The target is a bacterial antitoxin.

Target sequence: MDTITYTAARASLADTMDRVVNDHEPVIITRSREQSVVMVSLDDYKAMEETAYLLRSPKSAQRLLRSIAQLESGGGQVRDLTE

Starting nanobody, numbered sequentially along the chain: QVQLVESGGGLVQPGGSLRLSCAASGFTFGRAAMGWYRQAPGKQRELVARFMMLYPPEYADSVKGRFTISGDNAKNTVYLQMNSLKPEDTAVYYCNAVGPTLSSPSRIYAYWGQGTQVTVSS

The two are predicted to dock like this:
């Protein structure tokens, strides 16, 4: 996760937002050590919240993780985690 | 296409340290929950550590204070630093990723690596 100054972000805000959205990489924007924020794509933030929700439930996490163990030789399997 | 590749396993004495690496492709670091699970022979696979950006890391009680999960966004790689290793840490360690992929950005999927063996023995 990159850190940039407030001044740098202000000078190229549109480019910064485009990078964050297109590259799916949050950015830390610092005015001072105590005044730092994270810029993150809204879609990425929602995906992280949904992922965290599904993983907090032991039963839904177990079901997901068990279903892909059968295909470990070539990678994962597509699963829809929303119910 | 998603791929997770583990490395860094091996044989180590009790009290020793190892650092596991998991290189990911098809996920970006900022969009996935990356984790380490382990499985000893005859046992169920269990969570060891999980990292997701913007969330506190999670650890199994048995490894708290000894293991640290971290990530390198530039290398699309997650690490597990394992200190003060004990014989009961002996297992195959699996990298796990949960989240949307570059090719399916609206759906949550889960993926596993092939595993790396960690053996802690005198």
């Amino acid at each position: 996760m990159d850190t940039i100054t407030y001044t740098a972000a202000r000078a190229s805000l549109a480019d910064t937002m485009d990078r964050v959205v297109n590259d799916h990489e949050p950015v830390i924007i610092t005015r001072s050590r105590e005044q730092s924020v994270v810029m993150v794509s809204l879609d990425d933030y929602k995906a992280m919240e949904e992922t965290a929700y599904l993983l907090r439930s032991p039963k839904s996490a177990q079901r997901l993780l068990r279903s892909i163990a059968q295909l470990e030789s070539g990678g994962g399997q597509v699963r829809d985690l929303t119910e | 296409q998603v791929q997770l590749v583990e490395s860094g396993g091996g044989l180590v004495q009790p009290g020793g340290s190892l650092r596991l690496s998991c290189a990911a492709s098809g996920f970006t670091f900022g969009r996935a929950a990356m984790g380490w699970y382990r499985q000893a022979p005859g046992k169920q696979r269990e969570l060891v550590a999980r990292f997701m950006m913007l969330y506190p890391p999670e650890y199994a009680d048995s490894v708290k204070g000894r293991f640290t999960i971290s990530g390198d966004n530039a290398k699309n790689t997650v690490y597990l630093q394992m200190n003060s290793l004990k014989p009961e840490d002996t297992a195959v360690y699996y990298c796990n990723a949960v989240g949307p992929t570059l090719s399916s950005p609206s759906r949550i999927y889960a993926y596993w690596g092939q595993g790396t063996q960690v053996t802690v023995s005198s």

All structures and effects described here come from computer predictions, and none has been confirmed by experiment.

## Variant 1: all three binding loops

With the nanobody mutations G30->S/M52->V/G99->H, one in each CDR loop, the modelled interface deteriorated. The binder's M52 had rested against target M48, T51 and A52, while the two glycines only grazed the target. The variant had no reliable pose. Shortening residue 52 may have left a gap, or enlarging the glycines may have crowded the site, but these effects could not be separated. The starting design was kept.

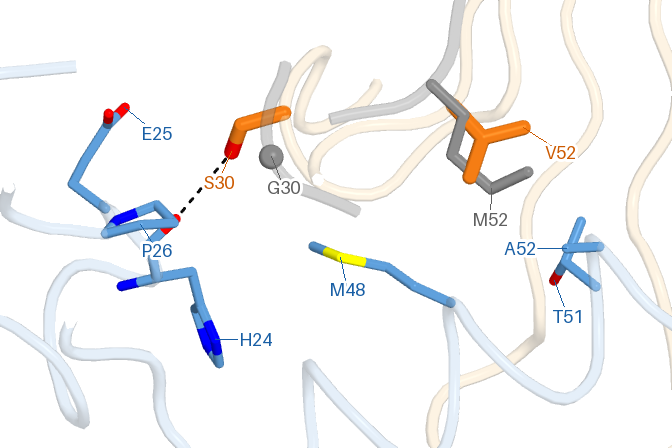
M52->V and G30->S near target H24, P26, M48, T51 and A52, with old side chains in gray, new ones in orange and target residues in blue. Throughout, dashed lines are the polar contacts of just the one model drawn; some don't hold up in repeat predictions, and the text doesn't count them.

## Variant 2: positions 50 and 99

R50->N/G99->T was predicted to weaken binding. In CDR2, the binder's R50 had lain against target L55, and G99 in CDR3 had brushed target T51. No dependable pose emerged. Arginine has a hydrocarbon stem that can cover a leucine, and the shorter, polar asparagine may have lost that contact, although the threonine could equally have been responsible.

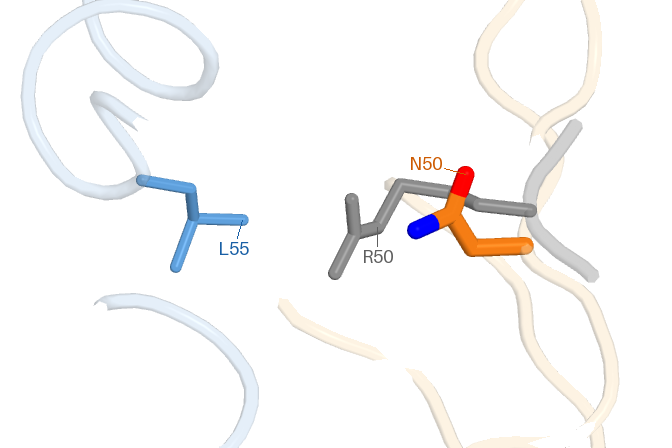
R50->N beside target L55.

## Variant 3: position 109

The single CDR3 mutation Y109->M improved the modelled interface. The tyrosine had contacted target V78 and R79, and methionine kept both while also reaching D80. Next door, the binder's A110 gained a backbone-to-backbone hydrogen bond with target R79. Binder R45 and I108 picked up target I68 and T82, respectively, while some contacts with target L64 and L65 disappeared.

A flexible side chain probably let CDR3 settle closer along this target loop than the rigid ring had. This became the best design so far.

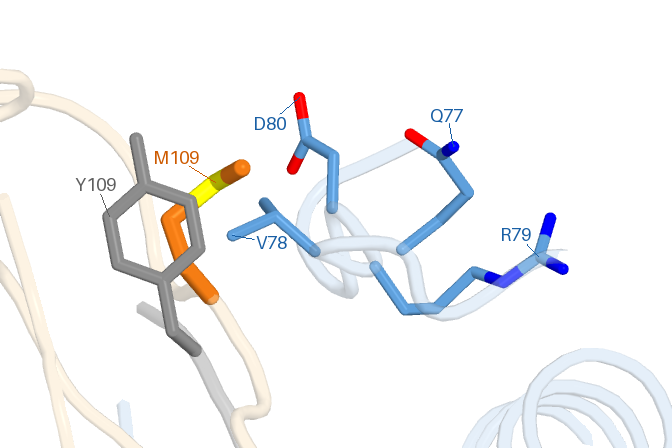
Y109->M alongside target Q77, V78, R79 and D80.

## Variant 4: position 54

Predicted binding weakened with L54->S in CDR2. The leucine had sat among target M1, P26, V38, V40 and M48, a thoroughly nonpolar patch. With serine, the complex could no longer be placed with confidence. A small hydroxyl-bearing side chain would leave much of that patch uncovered, so I take the leucine to be a hydrophobic anchor.

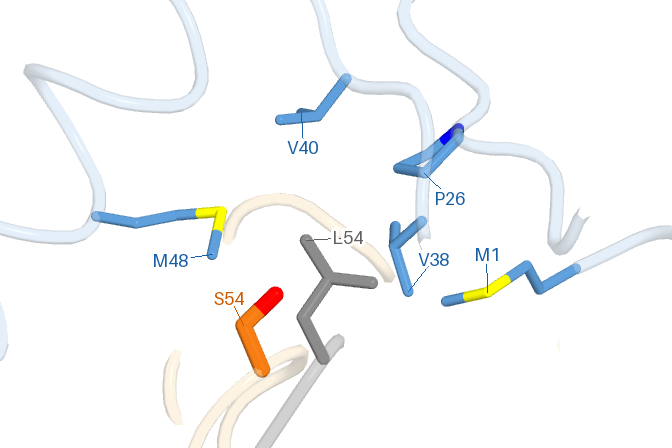
L54->S among target M1, P26, V38, V40 and M48.

## Variant 5: positions 55 and 99

Y55->V/G99->S made the modelled interface deteriorate sharply. The binder's Y55, in CDR2, had leaned on target A52, and G99 had lain at the edge of target T51. The variant's pose was uncertain. Valine may have been too short to stand in for the ring, but the simultaneous loss of glycine prevented a clean explanation.

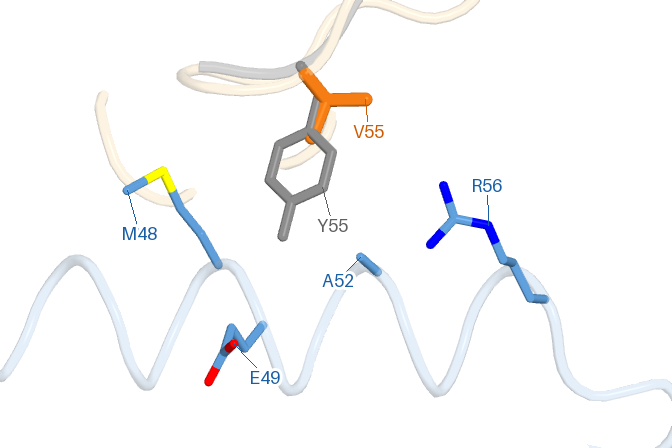
Y55->V, with the variant laid onto the earlier design's pose, near target M48, E49, A52 and R56.

## Variant 6: positions 30 and 111

Next came G30->A/Y111->S, which was predicted to strengthen binding. In CDR1, alanine's methyl group turned a glancing contact with target H24 into a steady one. In CDR3, serine gave up the tyrosine's contact with target V78 and hydrogen-bonded to the backbone of Q77.

The binder's V2 now met target V78, and its I108 formed a backbone hydrogen bond with target T82. Removing the ring may have made room for a closer fit, though neither mutation could be credited alone. Both were carried forward.

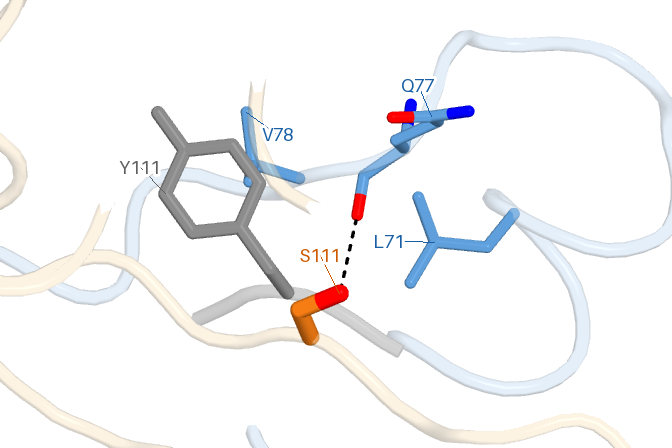
Y111->S near target L71, Q77 and V78.

## Variant 7: position 28

T28->I in CDR1 left the modelled interface essentially unchanged. Both residues rested on target H24, and a new backbone hydrogen bond between binder R31 and target T51 brought no evident benefit. Threonine and isoleucine share a branched shape, which may have been all this contact needed. The mutation was not kept.

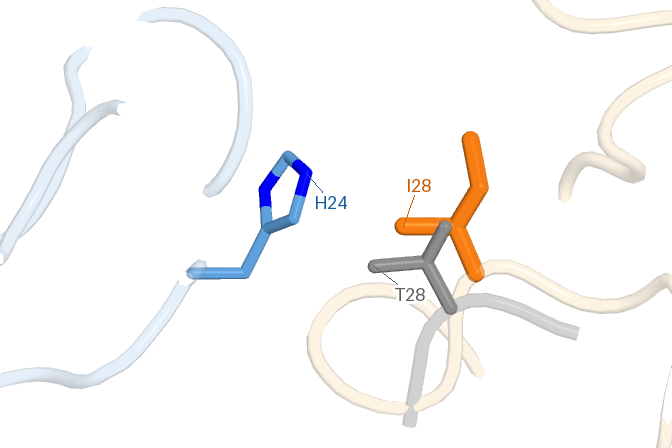
T28->I beside target H24.

## Variant 8: positions 28, 100 and 110

The modelled interface improved with T28->I/P100->G/A110->M. Binder residue 28 again contacted target H24. In CDR3, proline had only skimmed target A47 and T51, and glycine made no lasting contact. M110 preserved alanine's backbone bond to target R79 and its contact with L81, then extended to L64, S67 and L71 on the target's helix.

Filling that leucine-rich space was a plausible source of the gain, especially since T28->I alone had been neutral, but the glycine may also have helped by loosening the loop. All three entered the best design so far.

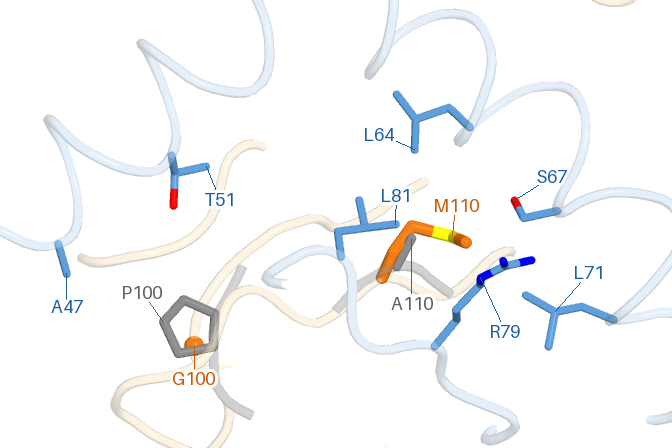
A110->M and P100->G with target A47, T51, L64, S67, L71, R79 and L81.

## Variant 9: positions 55, 107 and 110

For Y55->E/R107->K/M110->H, the prediction was weaker binding. Glutamate lost the tyrosine's contact with target A52 and only just reached R56. In CDR3, R107 had formed salt bridges with target D80 and E83, whereas lysine merely grazed D80 despite carrying the same charge. Histidine retained the backbone bond to target R79 but lost S67 and L71. Each mutation gave something up, so any of them could have contributed.

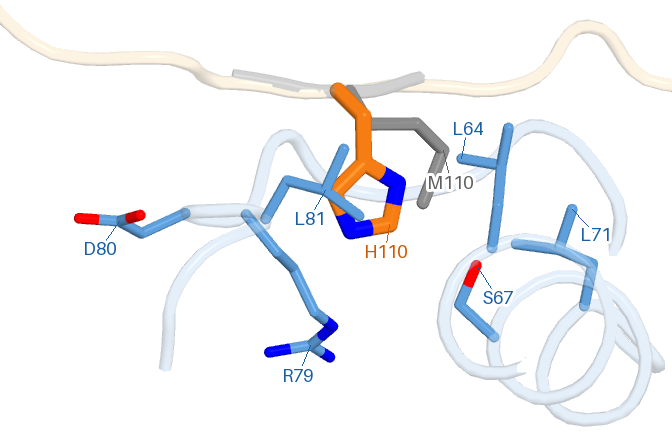
M110->H near target L64, S67, L71, R79, D80 and L81.

## Variant 10: positions 28 and 111

A large deterioration of the modelled interface followed I28->S/S111->Y. Serine at binder position 28 still touched target H24. The restored tyrosine returned to target V78, at the cost of the hydrogen bond to the Q77 backbone. Together with variant 6, this suggested a preference for a small polar residue at 111, although both comparisons included a second mutation.

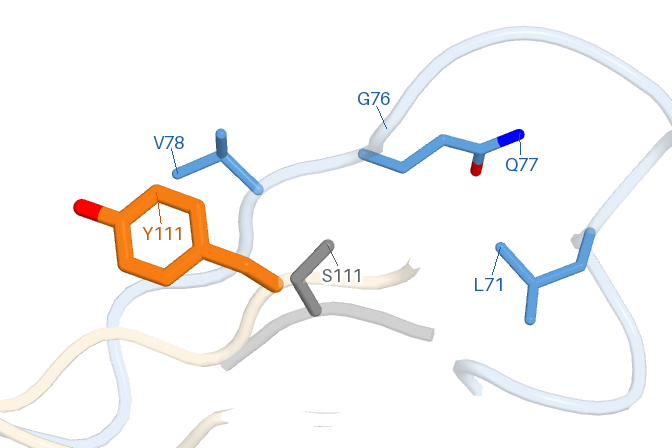
S111->Y near target L71, G76, Q77 and V78.

## Variant 11: positions 34, 52 and 102

M34->I/M52->F/L102->E strengthened predicted binding. Binder positions 34 in CDR1 and 102 in CDR3 had no stable target contact before or after. Phenylalanine at 52 kept target M48 and T51 and recovered A52, which methionine no longer reached. Nearby, binder L54 regained target M1, and Y55 gained contact with target M48 and a hydrogen bond to E49.

The broad ring may have seated CDR2 better on this helix, though indirect effects of the other mutations remained possible. All three were carried forward.

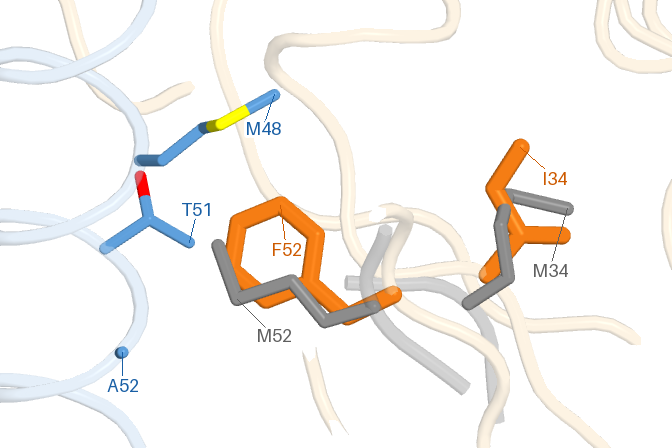
M52->F and M34->I, shown with target M48, T51 and A52.

## Variant 12: position 52

With F52->D alone, predicted binding became much weaker. Of the ring's three target partners, aspartate kept only M48. The binder's L54 also lost target M1 and V38, and its Y55 lost the hydrogen bond to target E49. A short, charged side chain probably suited this largely nonpolar surface poorly, and the disturbance appeared to spread through CDR2.

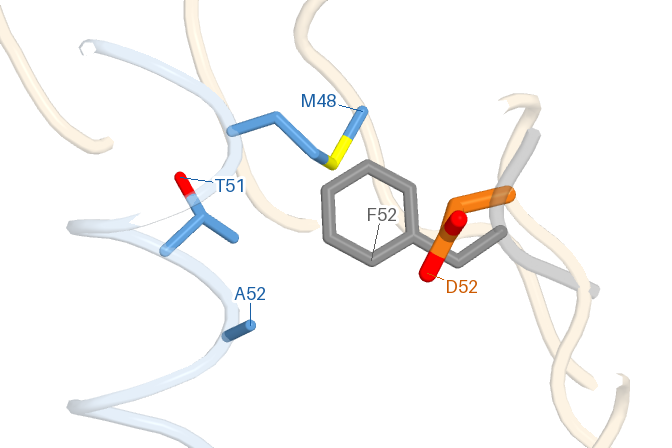
F52->D beside target M48, T51 and A52.

## Variant 13: three CDR3 positions

Under N96->R/G99->Y/M109->Y, the modelled interface deteriorated greatly. The binder's N96 and G99 had made only marginal contact with target L64 and T51, respectively, while M109 had lain along target V78 and D80. No trustworthy pose was found. Crowding was a possible cause, since all three side chains grew, and the mutation at 109 also undid the favorable change from variant 3.

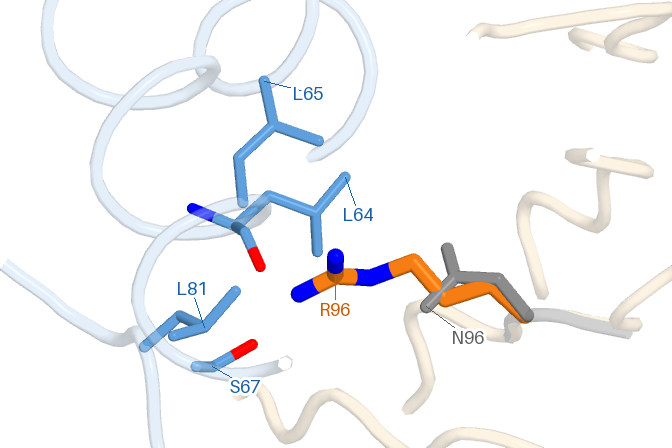
N96->R, with the variant laid onto the earlier design's pose, near target L64, L65, S67 and L81.

## Variant 14: positions 53, 107 and 108

The combination M53->R/R107->H/I108->S weakened predicted binding. In CDR2, arginine kept methionine's contact with target M1 but lost P26. In CDR3, histidine failed to maintain the salt bridge to target D80. Serine retained a backbone bond with target L81 and added a hydrogen bond to T51, but surrendered isoleucine's contacts with target E50, L54 and T82. The new polar contact apparently could not offset these combined losses.

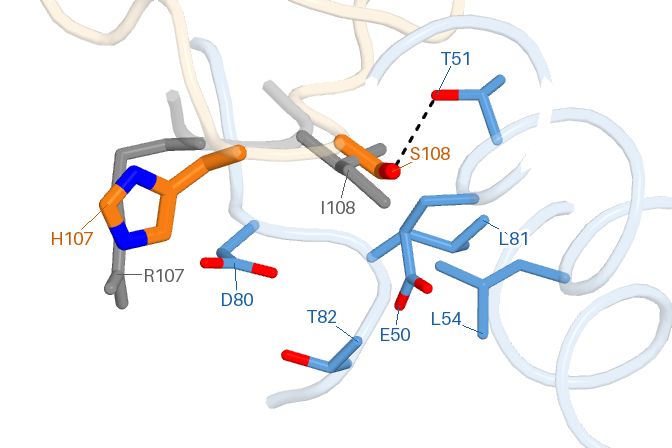
I108->S and R107->H with target E50, T51, L54, D80, L81 and T82.

## Variant 15: three CDR2 positions

R50->Y/M53->L/L54->R was predicted to weaken binding severely. Beforehand, binder R50 had touched target L55, binder M53 had covered target M1 and P26, and binder L54 had nestled among target M1, V38, V40 and M48. The variant found no convincing pose. I suspect the charge introduced into the nonpolar patch at 54, given the earlier result with serine, but this variant did not isolate it.

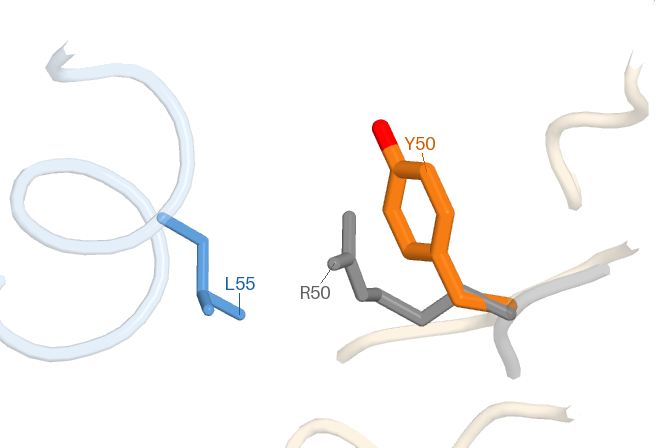
R50->Y, with the variant laid onto the earlier design's pose, beside target L55.

## Variant 16: position 99

The modelled interface deteriorated with G99->I in CDR3. Like glycine, isoleucine made only faint contact with target T51. New backbone hydrogen bonds appeared to target T51 and E50, but binder A30, L54 and Y55 lost target H24, V40 and M48, respectively.

Every variant replacing G99 had fared worse, and this one isolated the position. Glycine may permit a backbone shape or close approach that side chains disturb.

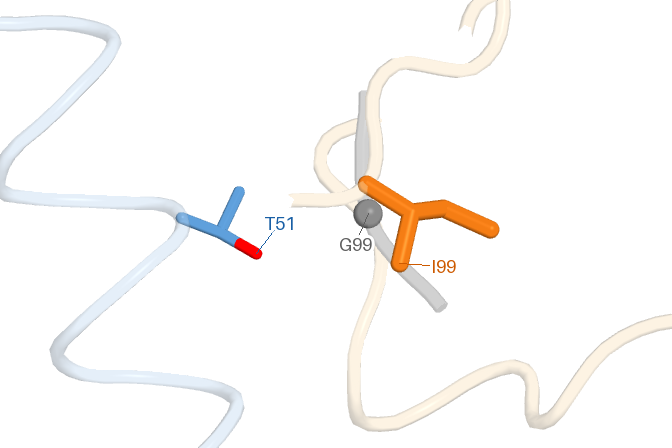
G99->I beside target T51.

## What the predictions favor

The best design overall was variant 11, whose modelled interface was confidently placed and far better than the starting one. It carried T28->I/G30->A/M34->I/M52->F/P100->G/L102->E/Y109->M/A110->M/Y111->S.

Final sequence: QVQLVESGGGLVQPGGSLRLSCAASGFIFARAAIGWYRQAPGKQRELVARFFMLYPPEYADSVKGRFTISGDNAKNTVYLQMNSLKPEDTAVYYCNAVGGTESSPSRIMMSWGQGTQVTVSS

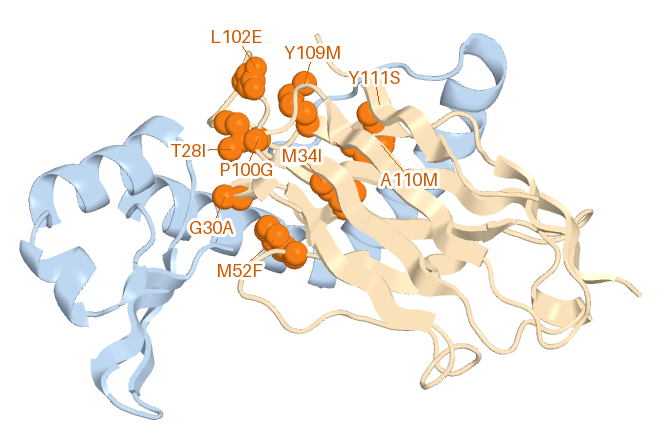
The final complex, with the target in pale blue, the binder in pale orange and side chains that differ from the start as orange spheres.

In CDR2, the predictions favored substantial hydrophobic side chains: L54 in the patch around target V38, V40 and M48, and F52 against target M48, T51 and A52. Binder M53, Y55 and R50 supported these contacts, though their replacements were only tested in combinations.

In CDR3, the predictions favored backbone hydrogen bonds along the target loop from Q77 to T82, with a flexible methionine at 109. With less certainty, they also favored arginine at 107 for target D80, hydrophobic residues at 108 and 110 for the target's leucines, and a small serine at 111. In CDR1, I28 and A30 met target H24, and R31 kept an untested salt bridge to target D44.

The changes to avoid, on these predictions, were polar or charged residues at binder positions 52 and 54, a return to tyrosine at 109 or probably 111, and replacement of the glycine at 99.